# Side-chain swaps in a minibinder against a Sphingobacterium DUF4468 protein

How do you cover a surface where aromatic rings sit among polar side chains and exposed backbone? Burying the rings tends to pay, but each polar group that loses its water needs a new partner. That was the problem posed by this patch of strands and loops on a DUF4468 domain-containing protein from Sphingobacterium.

Target sequence: MKNFLLICFLFFGAHSGLEAQNTTLNKQQTIAYINKLYKIAYRYKETKIDTVTVDGKVLTVFLSTGQHYRSDLSKSEPLAVARVKSGYQIRYKSAASTEEILWAIQTEDDAKRLQKALQHLIGILKTEKKTDPFES

Starting 63-residue minibinder: DPLKNLKGLSRKEILRRVAIAMREFLKEGISPKEASRRISDAVIDLPNVSGYRVMFVIEDVLN

Structure prediction before any mutation:
Amino acid sequence: MKNFLLICFLFFGAHSGLEAQNTTLNKQQTIAYINKLYKIAYRYKETKIDTVTVDGKVLTVFLSTGQHYRSDLSKSEPLAVARVKSGYQIRYKSAASTEEILWAIQTEDDAKRLQKALQHLIGILKTEKKTDPFES
Amino acid sequence: DPLKNLKGLSRKEILRRVAIAMREFLKEGISPKEASRRISDAVIDLPNVSGYRVMFVIEDVLN
């Protein structure tokens, strides 16, 4: 049975297959994942998610209604998933329900996946701070 | 102008102003999408107004 556990671990690793990772690729892949999942997981009447963009440390959600909402991803505190009447929200742990980053997520599983992707994105964005060529 | 001087107002008053602005834009012949974009621009930096609450108000006006 030790080989089965080791095989499962290697199978996971082999499926990742991307041992030579690149921060730029990870950022774009993370944004693409957030876009794909949020468009599916979002549920509110007839409204749909057109796109989610990230510019610098600012995430913007664009709705099919023409509405858009910006969130600052530069804070150092962790994200949390919260349940409200209209579904699940993702917001900073200390934030009120009126300071959501993503909202109207239909299931807890999708909210947790989006929370992890957003947390990963925030981590990437922190490492992208301006590099001074004379930094010590 | 219902979107003027929104800072410092209660959430309830801001959302009331959003509903008025949406109705006025539609009466002026501005498309729902453009009206929604203008409202989003006006409220985007307000700390006590969330995206889904604004969305509620706008959708209520449209329906």

All structures and outcomes here were computed, and none was measured. Each design was built on and compared with the best so far, which I call the baseline. Swaps always refer to the binder.

## S40→D

S40, in binder helix 2, lay against target Q67 and H68 and hydrogen-bonded to the H68 backbone. Aspartate was disfavored by the calculation, and the baseline stood. No reliable pose emerged, but a carboxylate may have been costly to bury and unable to replace serine as a hydrogen-bond donor.

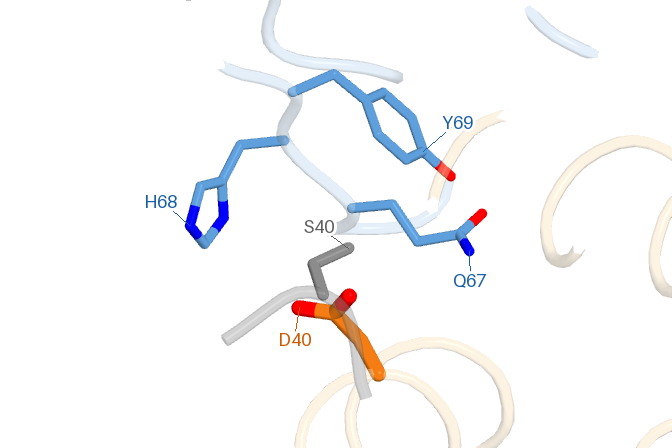
S40→D near target Q67, H68 and Y69, with the old side chain gray, the new one orange and target residues blue. Throughout, dashed lines are the polar contacts of just the one model drawn; a bond that most other predictions lack is treated as absent in the text.

## I44→D

Farther along helix 2, I44 rested on target Y69 and R70. This design was inferior by the score and was dropped. The binder could not be placed with confidence. Losing nonpolar contact plausibly cost more than a charge near the arginine could repay.

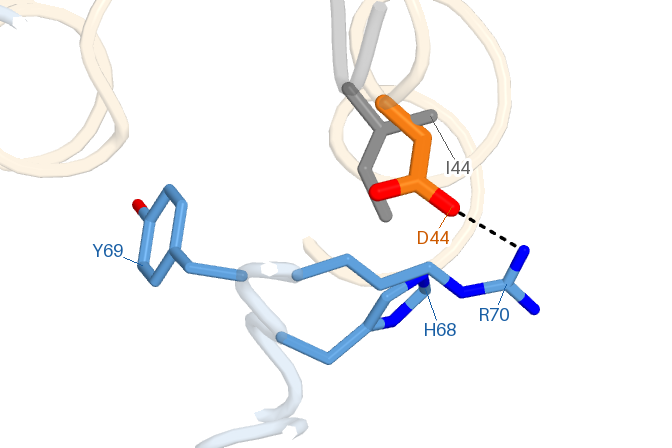
I44→D beside target H68, Y69 and R70.

## R37→E

R37, also in helix 2, only grazed target G66 and H68. Reversing its charge was computed to be about neutral, so the baseline stayed. E37 settled against target G66, and neither charge seemed to contribute much.

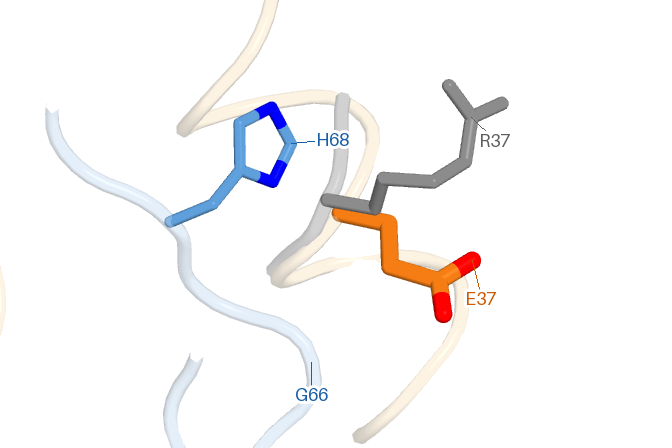
R37→E with target G66 and H68.

## E59→L

In helix 3, E59 made glancing contact with target Y44, K45 and T47. Leucine was predicted to stabilize the complex and entered the baseline. L59 packed against target Y44, while binder M55 gained contacts with target T47 and W103. A nonpolar side chain probably suited this aromatic neighborhood better than a carboxylate that needed water.

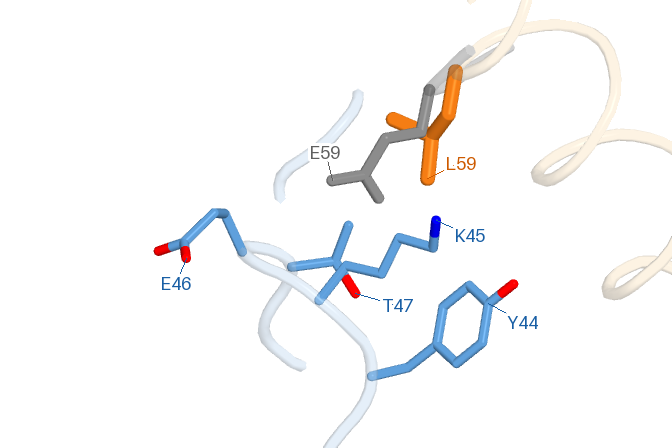
E59→L alongside target Y44, K45, E46 and T47.

## R11→K and D41→A

R11 in helix 1 brushed target T98, and D41 in helix 2 hydrogen-bonded to target H68. The calculation strongly disfavored the pair, and neither was kept. There was no dependable pose. Alanine's inability to make that hydrogen bond was a reasonable suspect, but neither swap was tested alone.

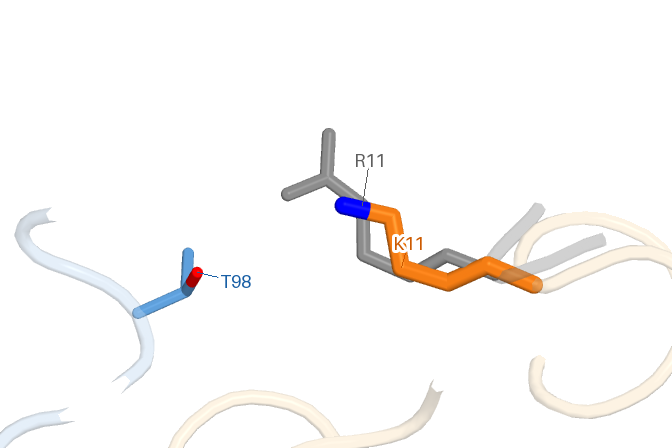
R11→K near target T98.

## R37→D, G51→M and Y52→A

R37 skimmed target G66 and H68, while G51, at the start of helix 3, lightly touched target Q67, Y69 and E100. Its neighbor Y52 lay against target Y44, S86 and W103 and bonded through its own backbone to target E100.

Far inferior by the score, this design was discarded. It gave no trustworthy pose, leaving the lost ring, crowding from methionine and the reversed charge all as possible causes.

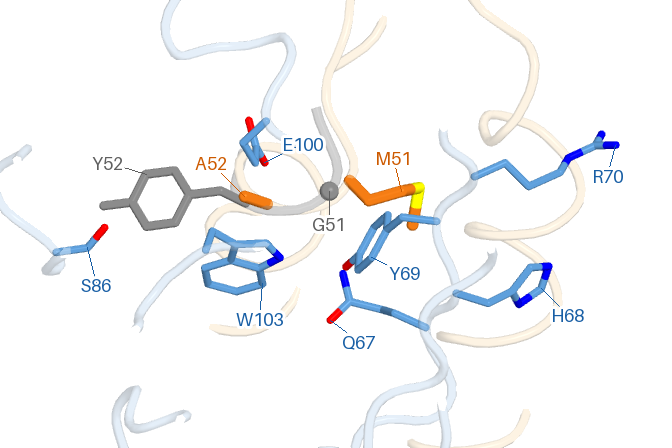
Y52→A and G51→M, overlaid on the baseline pose, among target Q67, Y69, S86, E100 and W103.

## Y52→F

This swap removed only the hydroxyl from the ring that met target Y44, S86 and W103. The calculation favored it, and F52 joined the baseline. All those contacts survived, as did the backbone hydrogen bond to target E100, so the contacts did not explain the gain. Perhaps the hydroxyl had been shedding water without finding a good partner.

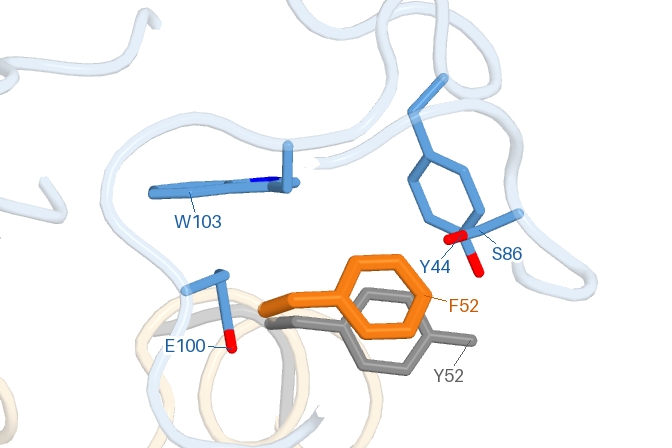
Y52→F amid target Y44, S86, E100 and W103.

## R53→K and F56→L

In helix 3, R53 had no consistent partner, and F56 just reached target Y44. Together the swaps were computed to be unfavorable and were set aside. K53 grazed target T98, and L56 remained marginal. Binder F52 gained packing with target E100 but lost Y44, while binder R11 and S40 lost their packing with target T98 and Q67, respectively. The cost may have been spread across the interface.

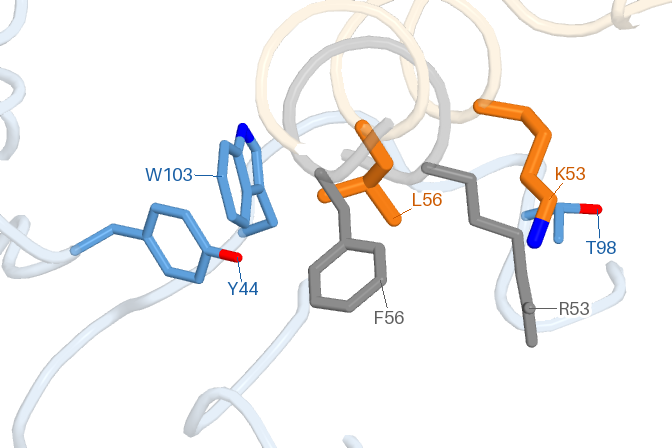
F56→L and R53→K with target Y44, T98 and W103.

## R53→K

Here R53, still without a steady partner, was swapped alone. Lysine was predicted to destabilize the complex, so arginine stayed. K53 again made only faint contact with target T98, which offered no clear explanation.

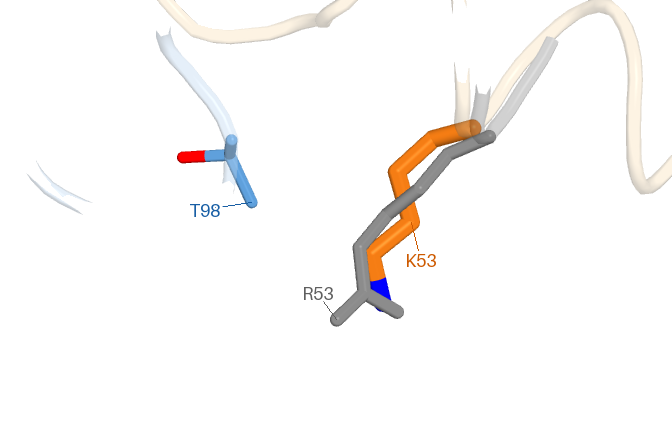
R53→K beside target T98.

## D41→N

This swap put a neutral amide in place of the carboxylate bonded to target H68. It was computed to be highly unfavorable, leaving the baseline unchanged. N41 kept the bond and binder F56 gained target Y44, but binder R11 lost target T98. Binder F52 also lost both target Y44 and its backbone bond to target E100. The damage seemed to lie away from the swap itself.

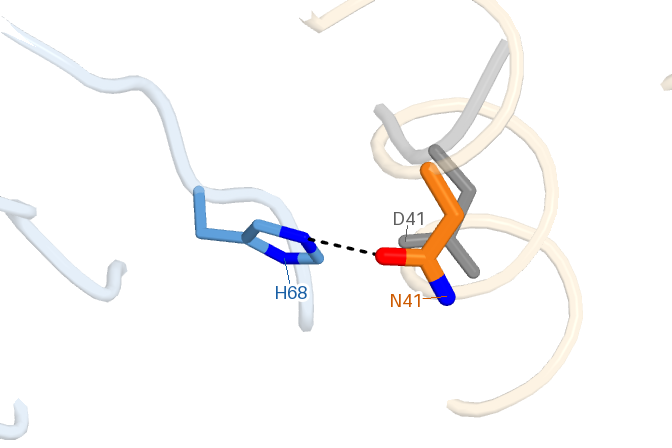
D41→N next to target H68.

## D41→N and I58→T

The same amide was paired with a swap in helix 3. In the baseline, D41 bonded to target H68 and I58 leaned on target Q67. The pair was superior by the score and became the baseline.

The binder shifted. T58 bonded through its backbone to target Q67, and N41 now only grazed target R70. Binder S40 gained a hydrogen bond to target R70, and binder F52 gained packing with target Y69 and E100. Binder R11 released target T98, and binder S36 left target T65 and G66. Since D41→N alone had been strongly disfavored, threonine made the difference in this background, possibly by allowing the new pose.

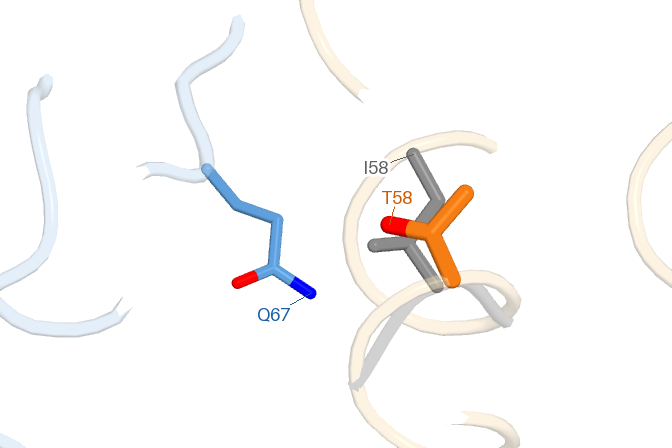
I58→T at target Q67, with the old binder overlaid on the new pose.

## R37→W

In the shifted pose, R37 scarcely reached target H68. Tryptophan was predicted to destabilize the complex severely and was not retained. With no credible pose, the cause stayed unclear, though the ring may have been hard to accommodate with the rest of the binder unchanged.

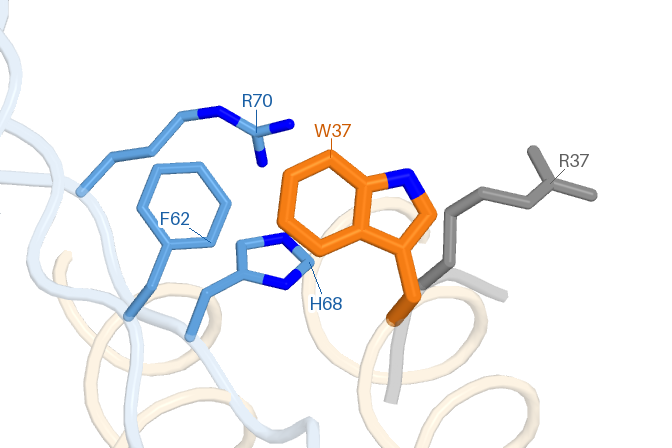
R37→W, overlaid on the baseline pose, near target F62, H68 and R70.

## R37→W, R53→K and F56→L

Before these swaps, R37 brushed target H68, R53 now formed a salt bridge with target E100, and F56 sat against target Y44 and W103. The calculation favored the combination, and all three were carried forward.

W37 packed against target F62 and H68, K53 kept the salt bridge, and L56 retained target W103. Binder N41 and the backbone of binder S40 gained hydrogen bonds to target R70. Smaller side chains on helix 3 may have let helix 2 seat its new ring. No single swap could take the credit: tryptophan alone had been disfavored, as had the other two on an earlier baseline.

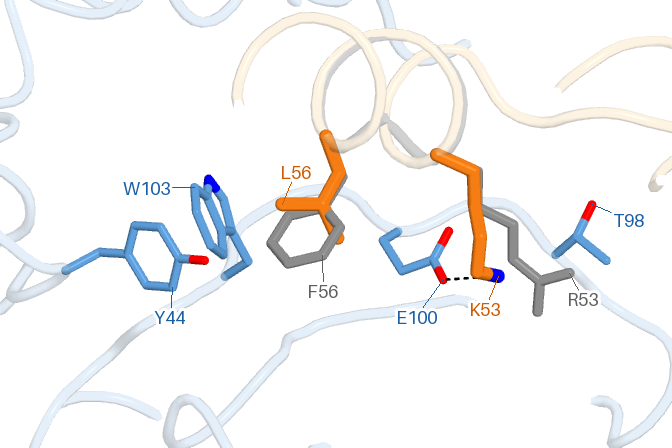
F56→L and R53→K among target Y44, T98, E100 and W103.

## L62→F

Near the end of helix 3, L62 rested on target T65. Phenylalanine came out far inferior by the score, so leucine remained. No pose could be assigned confidently, but a rigid ring may have been too bulky there.

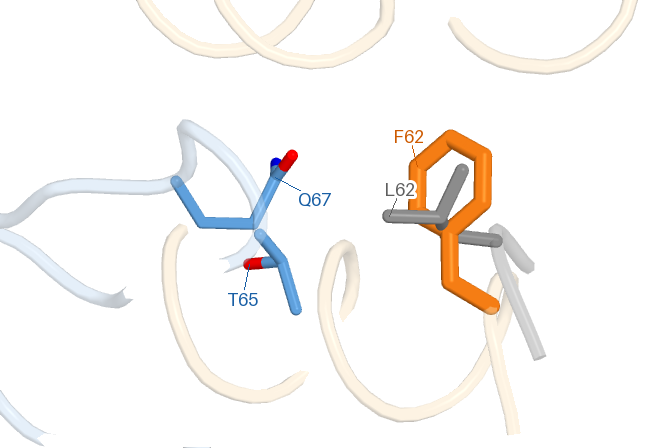
L62→F, overlaid on the baseline pose, beside target T65 and Q67.

## L59→M and L62→M

L59 by now touched target Y44, T65, Q67 and W103, and L62 touched target T65. The methionine pair was roughly level by the score and was not adopted. M59 kept target Y44 and W103, and M62 met target Q67, which binder M55 lost. Binder S40 gained packing with target H68. The flexible side chains apparently redistributed contacts without a net benefit.

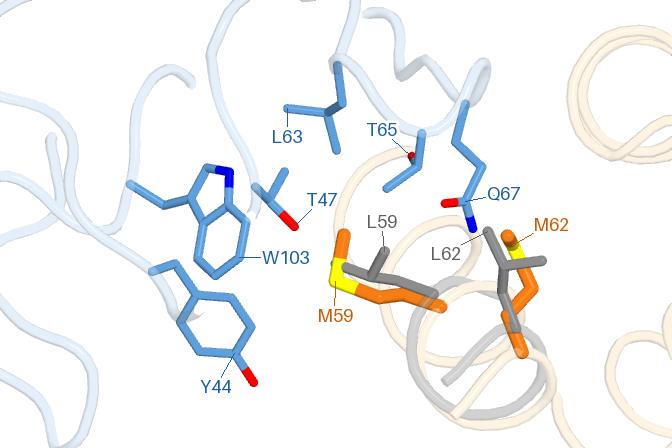
L59→M and L62→M with target Y44, T47, L63, T65, Q67 and W103.

## L59→V

This swap shortened the leucine spanning target Y44, T65, Q67 and W103. The calculation disfavored it heavily, and the baseline held. V59 reached only target Q67. Binder T58 bonded to that glutamine through its backbone instead of its side chain, and binder S40 gained packing with target H68. Leucine and methionine had both reached the aromatic pair, so valine was probably too short.

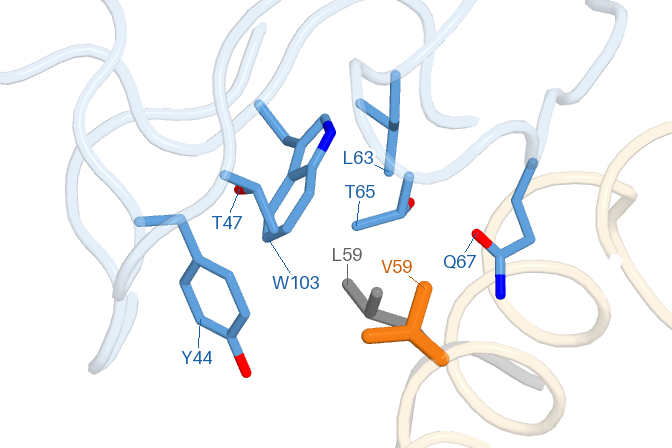
L59→V with target Y44, T47, L63, T65, Q67 and W103.

## The resulting design

The best design carried R37→W, D41→N, Y52→F, R53→K, F56→L, I58→T and E59→L. It was far superior to the start by the score, and its interface was predicted with confidence.

Final sequence: DPLKNLKGLSRKEILRRVAIAMREFLKEGISPKEASWRISNAVIDLPNVSGFKVMLVTLDVLN

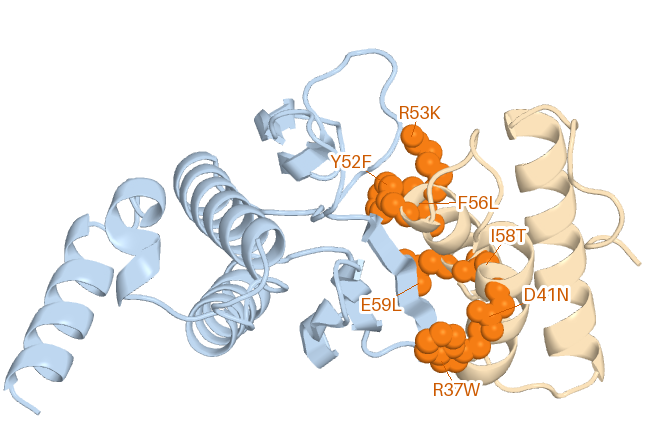
The final complex, with the target pale blue, the binder pale orange and side chains that differ from the start as orange spheres.

## What this target wanted

The predictions favored a nonpolar face on helix 3, with binder F52, M55, L56 and L59 together covering target Y44, L63, Y69 and W103. Position 52 preferred phenylalanine to tyrosine, and position 59 wanted a nonpolar side chain with leucine's reach. Polar contacts bordered that face, with binder S50 and K53 meeting target E100, and binder T58 meeting target Q67.

On helix 2, the favored arrangement used small hydrogen-bonding residues (S36, S40 and N41) against target H68 and R70, supported by nonpolar I44 and by W37 on target F62 and H68.

The predictions argued against aspartate at binder positions 40 and 44, valine at 59 and phenylalanine at 62. They also argued against separating coupled swaps: N41 was favored only with T58, and W37 only with K53 and L56.